# Side-chain swaps in a minibinder against a bacterial RNA pseudouridylate synthase

The target was a bacterial RNA pseudouridylate synthase, a type of enzyme that converts uridine in RNA to pseudouridine.

Target sequence: MKTEILYEDKAIAVIYKPAGLATQTARTGEPDAVSELKNHLYRANQSAVGSCGLSAPYLGVIHRLDQPVEGLLVFAKNGKAAAALSGQLQKQKEGSFSKRYYAVLCGQPAERTGKLIHKLYRDNAGRAVILEETSEAGDCFGARRAVLRYEILETCEELALADIRIETGRFHQIRAQMAYAGTPILGDRKYGNEESEETARRYHIWSTALCAYRLEFVHPVTGEKMSFRIKPRGGAFSFFSQL

Starting 94-residue minibinder: MKEEREELIEEFMDLVQELQRDYEEDDDEEAEGYIQRLKDFVEDMKEAIKNGDEEKMDRLLEKLFNAFFEVAQEYGDDEIRERFLKLFARFADI

The predicted pose of the binder on its target:
Amino acid sequence: MKTEILYEDKAIAVIYKPAGLATQTARTGEPDAVSELKNHLYRANQSAVGSCGLSAPYLGVIHRLDQPVEGLLVFAKNGKAAAALSGQLQKQKEGSFSKRYYAVLCGQPAERTGKLIHKLYRDNAGRAVILEETSEAGDCFGARRAVLRYEILETCEELALADIRIETGRFHQIRAQMAYAGTPILGDRKYGNEESEETARRYHIWSTALCAYRLEFVHPVTGEKMSFRIKPRGGAFSFFSQL
Amino acid sequence: MKEEREELIEEFMDLVQELQRDYEEDDDEEAEGYIQRLKDFVEDMKEAIKNGDEEKMDRLLEKLFNAFFEVAQEYGDDEIRERFLKLFARFADI
Repeated sequence: MKTEILYEDKAIAVIYKPAGLATQTARTGEPDAVSELKNHLYRANQSAVGSCGLSAPYLGVIHRLDQPVEGLLVFAKNGKAAAALSGQLQKQKEGSFSKRYYAVLCGQPAERTGKLIHKLYRDNAGRAVILEETSEAGDCFGARRAVLRYEILETCEELALADIRIETGRFHQIRAQMAYAGTPILGDRKYGNEESEETARRYHIWSTALCAYRLEFVHPVTGEKMSFRIKPRGGAFSFFSQL
Repeated sequence: MKEEREELIEEFMDLVQELQRDYEEDDDEEAEGYIQRLKDFVEDMKEAIKNGDEEKMDRLLEKLFNAFFEVAQEYGDDEIRERFLKLFARFADI
């Protein structure tokens, strides 16, 4: 099992997803985090014969990480928990559901802190395309608002370690917005440029240096504030001392 | 209980059809695929309710939620998402 279970009760499960594992895939025979966790729940149900009344495990997907992205995920183990957690995620601005990311950027932003507001749509090639917030063309493509805040924690040569919080969860949002701003994520093969690919080769970084390192939410049953934090495991993060 | 479930599942179908109408003019094949999958799960749920198959209802509820999440992440608006969550919570309570 490539995922690690960090917390589990009757309503939720919190896991670490490694880079390279899909959250959920329709492709037959390919591993994903949902399948691994369902197999875990199935074995637990066999051990607890007659106690739960459940024959097939429920697993509600609340949020996802891109396949190359490592970090924290929470899943719901019943329908009520799924509705409650999804409701919290829908209202991220209100602070009850919070996700934070570390990213290693190629290049150093001019400002130590910043807010990126764009329009984002998914093109026919499966790429996230960023447009300026004021773009009239965005309306024609059905582009949706994408909002991201960052703070640069440390710099090393041409690299920068960023702490990132999103207000929206658009397809490939962090990767696409940072690339559009001129500082693509180190090791990102889809949204990088010629310079960032050369940098990745020089540092021997072959995976996207992005980690969902902190996850906070309100427990869907008890109302308790839950907080989870991990250290990133990707090699690029070892260049920085503040982790 | 069966009557309440039948009423809720018809409300689910109405919501999926509203979502479908929002995307018909866009000619978006990916959205059409997601919407058809939602419809299939709703139809299977209607049959499970008719047959009283509680285990199948639970499995289909998970599939319906996860399929809607995929669509809502990419294509839904806030109003449709809120309505879905309310319907889903009501169904999960019974």

The site spanned the target's loop from Ser55 to Arg64, its helix from Gly79 to Gln90, and nearby basic residues such as Lys38 and Arg144. The binder faced it mainly with helices 3 and 4. All structures and outcomes here came from computational prediction, not from measurement. Each mutant was compared with the template, the best design up to that point.

## Asn66Val, Phe69Met and Glu74Leu

Asn66Val, Phe69Met and Glu74Leu, all in helix 3, together ranked worse, so the starting design remained the template. Asn66 had hydrogen-bonded to the target backbone at Leu59 and Val61, which a valine side chain cannot do, and Phe69 had rested on target residues Val61 to Arg64. The mutant could not be placed reliably, leaving its contacts unknown.

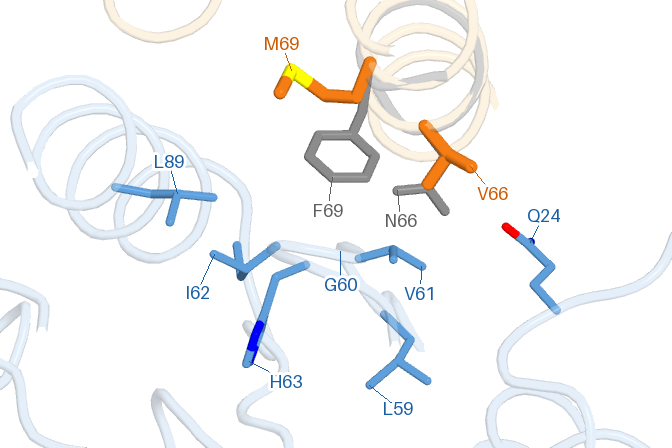
Asn66Val and Phe69Met overlaid on the earlier pose near target Leu59 to His63, with old side chains gray, new ones orange and target residues blue. In every panel, a dashed line is a polar contact in that particular model; only those that persist from model to model count as bonds in the text.

## Asp26Arg, Leu61Glu and Glu74Asp

Combining Asp26Arg, Leu61Glu and Glu74Asp was predicted to be helpful, and this mutant became the template. In helix 3, Glu74 had only grazed target Arg122 and Phe171, whereas the shorter Asp74 formed salt bridges with target Arg64 and Arg122. Glu61 settled against target Tyr58, and loop residue Arg26 brushed target Gly142. Better charge pairing was a plausible cause, though no swap was isolated.

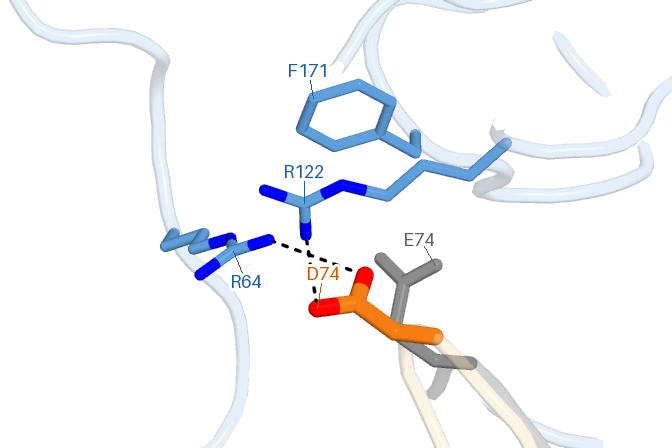
Glu74Asp with target Arg64, Arg122 and Phe171.

## Gln73Asn, Asp78Glu and Arg81Ala

With Gln73Asn, Asp78Glu and Arg81Ala, the binder was predicted to bind more weakly, and the swaps were dropped. Shortening residue 73 in helix 3 removed a hydrogen bond to the backbone of target Gly169. In helix 4, Glu78 kept the salt bridge to target Arg170 but lost the one to Arg144, and both it and Ala81 drew away from target Gln90. Side-chain length may have mattered even where charge was conserved.

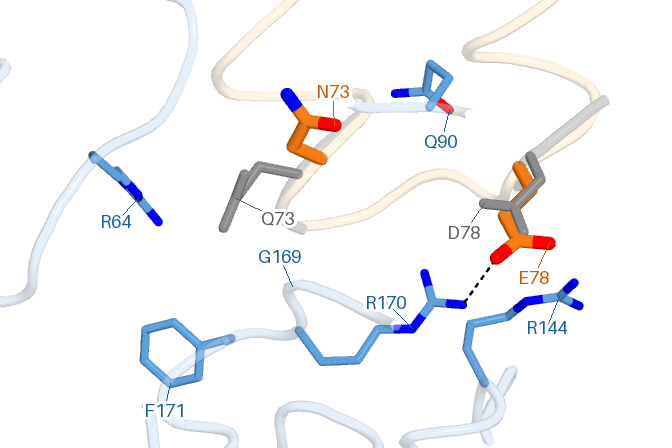
Asp78Glu and Gln73Asn near target Gln90, Arg144, Gly169 and Arg170.

## Glu70Gln, Ala72Ser and Leu85Ile

The mutant carrying Glu70Gln, Ala72Ser and Leu85Ile ranked better and replaced the template. Neither new helix 3 residue, Gln70 or Ser72, held a steady contact. In helix 4, Leu85 had packed on target Ser86, while the β-branched Ile85 also reached target Gln90, which binder Arg81 released. A closer fit between the helices may have contributed.

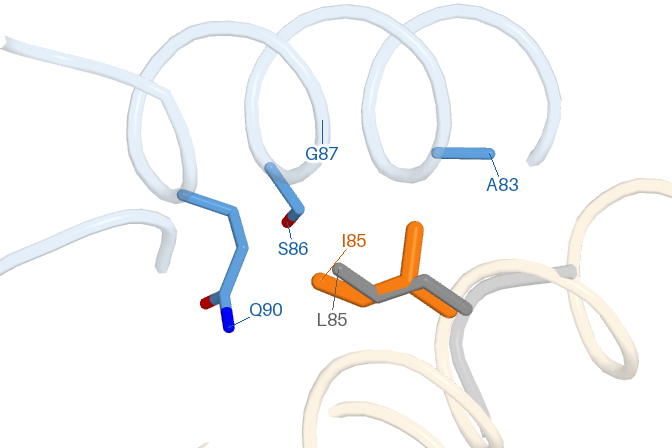
Leu85Ile beside target Ser86 and Gln90.

## Ala92Val

Ala92Val was predicted to tighten binding and was kept. This helix 4 position lay against target Gly79 and Lys80 both before and after. Glycine leaves a helix surface exposed, so valine's extra methyl groups probably covered it more fully. Elsewhere, binder Glu30 gained a salt bridge to target Arg122.

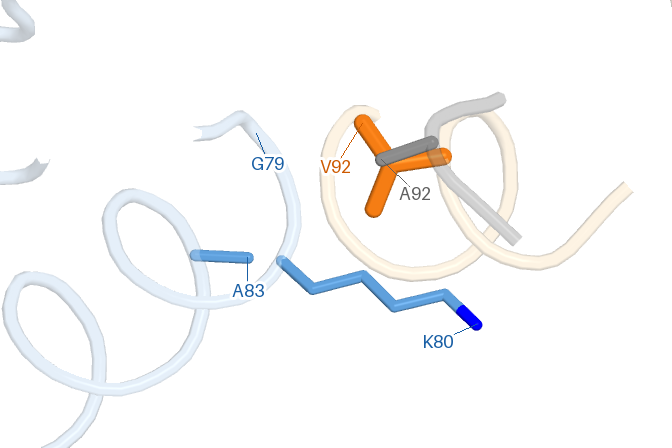
Ala92Val beside target Gly79, Lys80 and Ala83.

## Asp58Thr and Gly76Asn

Asp58Thr with Gly76Asn gave what was expected to be a stronger binder, and both were carried forward. Gly76, in the loop between helices 3 and 4, had only skimmed target Arg144. Asn76 hydrogen-bonded to the backbone of target Leu120, bonded through its own backbone to target Arg144, and nestled against that arginine and Arg170. In helix 3, Thr58 met target Tyr58, where aspartate had made no lasting contact. These gains apparently outweighed hydrogen bonds lost by binder Gln73 and Asp78.

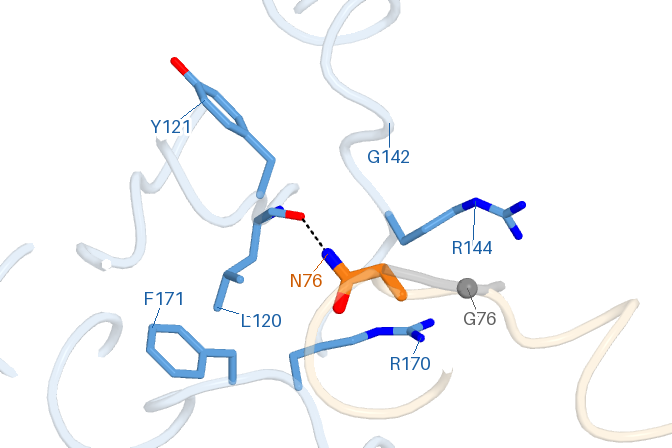
Gly76Asn among target Leu120, Arg144 and Arg170.

## Phe69Tyr and Ile85Lys

Phe69Tyr and Ile85Lys together ranked far worse and were discarded. Tyr69 retained phenylalanine's contacts, but Lys85 lost target Gln90, and binder Asp74 lost its salt bridge to target Arg64. Burying either a new hydroxyl or a new charge could have been costly.

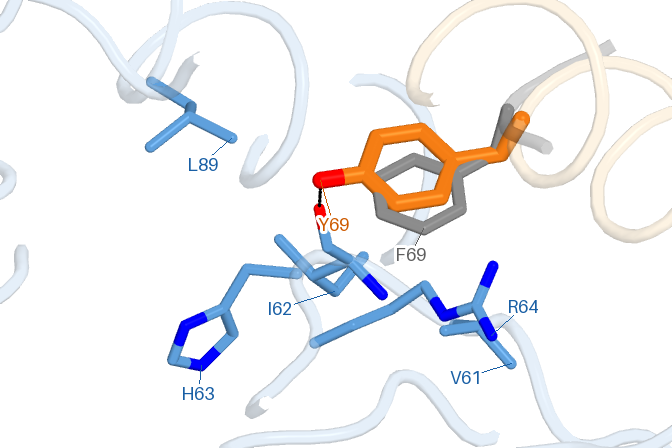
Phe69Tyr beside target Val61 to Arg64 and Leu89.

## Glu55Phe, Phe69Leu and Tyr75Glu

Glu55Phe, Phe69Leu and Tyr75Glu, all in helix 3, were predicted to be harmless as a set, and the template stood. Residue 75 left target Arg122 for Leu89, Gly169 and a salt bridge with Lys99, while Phe55 leaned on target Ser55. Leu69 traded the ring's packing for a hydrogen bond from its backbone to target Arg64, and binder Asn76 lost its hydrogen bonds to target Leu120 and Arg144. Gains and losses seemed to cancel.

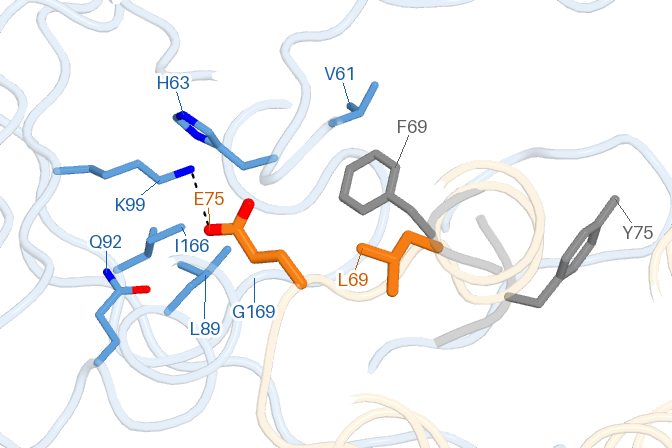
Tyr75Glu and Phe69Leu near target Val61, Leu89, Lys99 and Gly169, with the old binder overlaid on the new pose.

## Phe69Asn and Asp93Tyr

Pairing Phe69Asn with Asp93Tyr left the ranking about the same, so neither was adopted. Asn69 replaced aromatic packing with a hydrogen bond to the backbone of target Val61. Near the end of helix 4, Tyr93 lay against target Lys80, which Asp93 had scarcely reached. The ring at binder position 69 appeared dispensable.

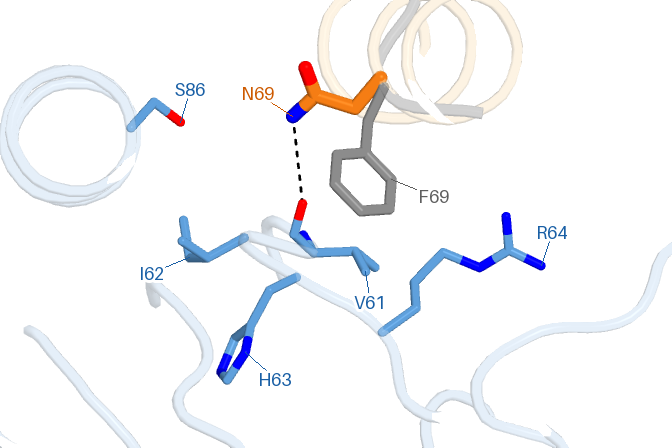
Phe69Asn near target Val61 to Arg64 and Ser86.

## Gln17Leu

Gln17Leu was predicted to be neutral and was not retained. Neither side chain at this helix 1 position engaged the target. Contacts shifted elsewhere, notably around binder Phe69, with no net effect.

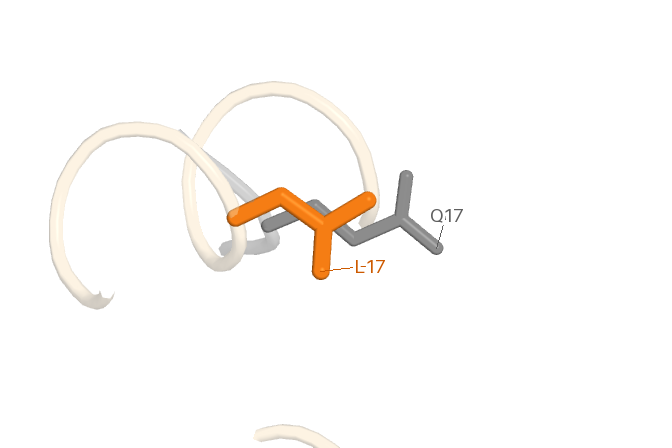
Gln17Leu, with no target residue near enough to draw.

## Phe69Met

On its own, Phe69Met was predicted to bind more tightly, and it entered the template. The ring's packing on target Val61 to Arg64 gave way to faint contact with Arg64 and Ser86, so local contacts did not explain the gain. Flexible methionine may have let the binder reseat, since its Asp27 and Asp28 now reached target Asn124 and its Gln70 met target Arg64. In hindsight, the first mutant's setback more likely came from Asn66Val or Glu74Leu, although the background differed.

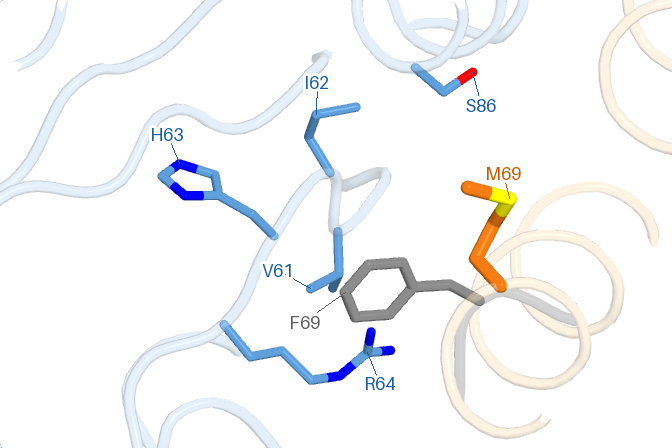
Phe69Met near target Val61 to Arg64 and Ser86.

## Asp78Gln, Ile85His and Asp93Tyr

A much weaker binder was expected from Asp78Gln, Ile85His and Asp93Tyr, and the template was unchanged. Neutral Gln78 gave up the salt bridge to target Arg170. His85 hydrogen-bonded to target Ala83 and Ser86 but no longer packed on Gln90, and the binder's loop at residues 26 to 28 lost its hold. Tyr93, again on target Lys80, had been tolerated in an earlier pair, which cast suspicion on the other swaps.

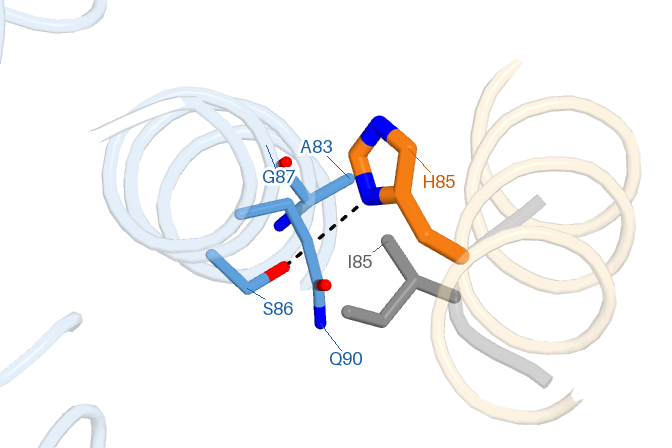
Ile85His beside target Ala83, Ser86, Gly87 and Gln90.

## Asn76Ala

Asn76Ala was predicted to be harmful and was set aside. In this template, Asn76 had hydrogen-bonded to target Arg170 and to the backbone of target Leu120 and Gly142. Alanine, lacking the amide, made only glancing contact with the nearby arginines. This single swap supported a role for Asn76 as a polar anchor.

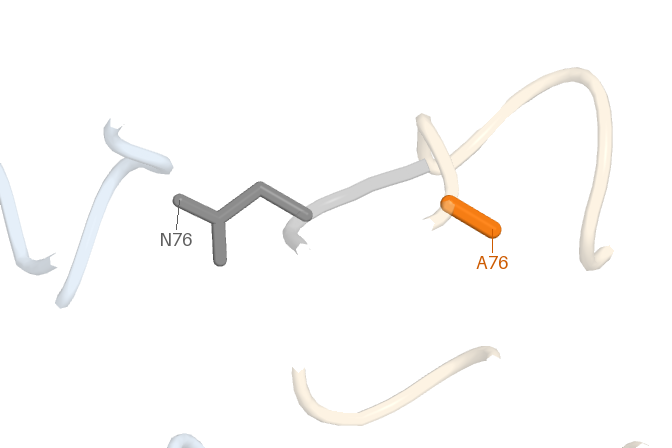
Asn76Ala, with the old binder overlaid on the new pose and no target residue near enough to draw.

## Thr58Tyr, Glu62Met and Asn76Ser

Thr58Tyr, Glu62Met and Asn76Ser ranked worse together and went no further. The binder's new tyrosine touched target Tyr58, as threonine had. In helix 3, Met62 preserved packing but lost glutamate's salt bridge to target Lys38 and its hydrogen bond to the backbone of target Leu59. Ser76 offered only a bond from its backbone to target Arg144. Either polar loss could have accounted for the decline.

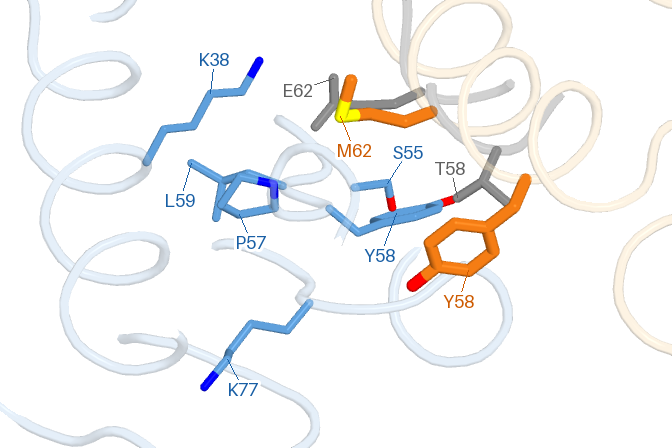
Glu62Met and Thr58Tyr near target Lys38, Tyr58 and Leu59.

## Tyr75Phe

Tyr75Phe was predicted to weaken binding, so tyrosine stayed. Without the hydroxyl, the ring slipped away from target Arg122, and binder Gln73 and Asn76 lost hydrogen bonds to target Arg64 and Gly142, respectively. Given the earlier neutral mutant containing Glu75, this position may have preferred a polar tip.

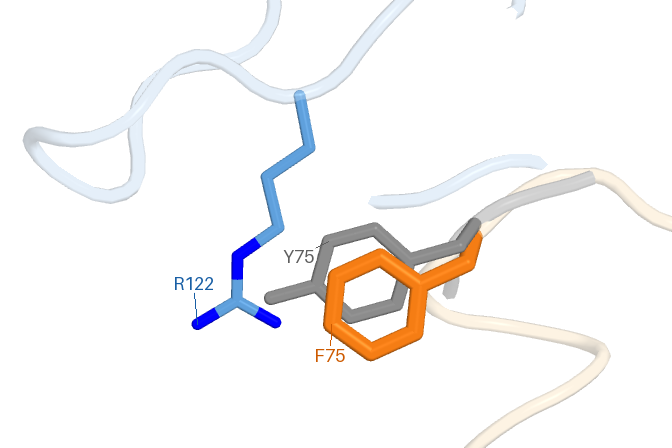
Tyr75Phe beside target Arg122.

## Asp27His

Asp27His ranked worse and was not kept. The backbone of this loop residue had hydrogen-bonded to target Asn124. With histidine that bond disappeared, as did packing by neighboring Asp28, suggesting that aspartate helped shape the loop.

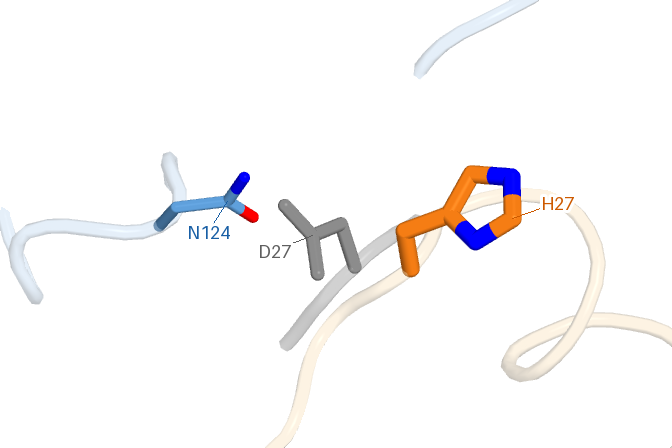
Asp27His beside target Asn124.

## Glu30Gly, Phe88Leu and Val92Gln

Glu30Gly, Phe88Leu and Val92Gln were together predicted to be very harmful, and the template stood. Glycine removed the salt bridge to target Arg122 and may have loosened helix 2, as the adjoining binder loop also lost its contacts. In helix 4, Leu88 largely forfeited the ring's packing on target Gly79 and Ala83. Gln92 hydrogen-bonded to the backbone of target Gly79 but left Lys80. The blame could not be divided among them.

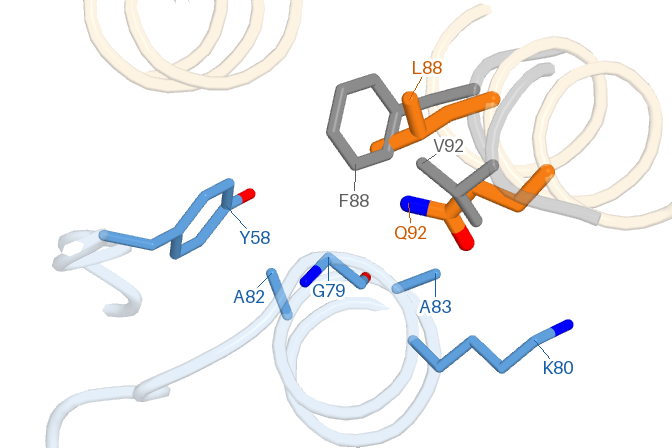
Val92Gln and Phe88Leu near target Gly79, Lys80 and Ala83.

## What this target wants from a binder

The best design was the template established by Phe69Met. It ranked far better than the start and had a confidently predicted interface.

Final sequence: MKEEREELIEEFMDLVQELQRDYEERDDEEAEGYIQRLKDFVEDMKEAIKNGDEEKMTRLEEKLFNAFMQVSQDYNDDEIRERFIKLFARFVDI

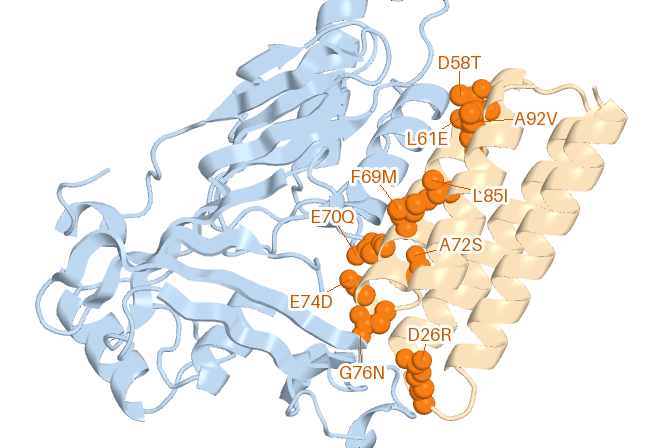
The final complex, with the target pale blue, the binder pale orange and side chains that differ from the start as orange spheres.

The predictions favored nonpolar side chains against the target helix from Gly79 to Gln90, supplied by binder Phe65, Ile85, Phe88 and Val92. Around that patch they favored acids facing the target's basic residues: binder Glu62 with Lys38, Glu30 and Asp74 with Arg122, and Asp78 with Arg170. Amides suited the exposed target backbone, with binder Asn66 at Leu59 and Val61, and binder Asn76 at Leu120 and Gly142.

Single swaps gave the firmest support, favoring binder Val92, Met69, Asn76, Tyr75 and Asp27. The predictions argued against shrinking Asn76, removing the Tyr75 hydroxyl or placing histidine at binder position 27. On the weaker evidence of combined swaps, they also disfavored neutralizing the paired acids and putting polar or charged side chains at binder positions 85 and 92, even when these added hydrogen bonds.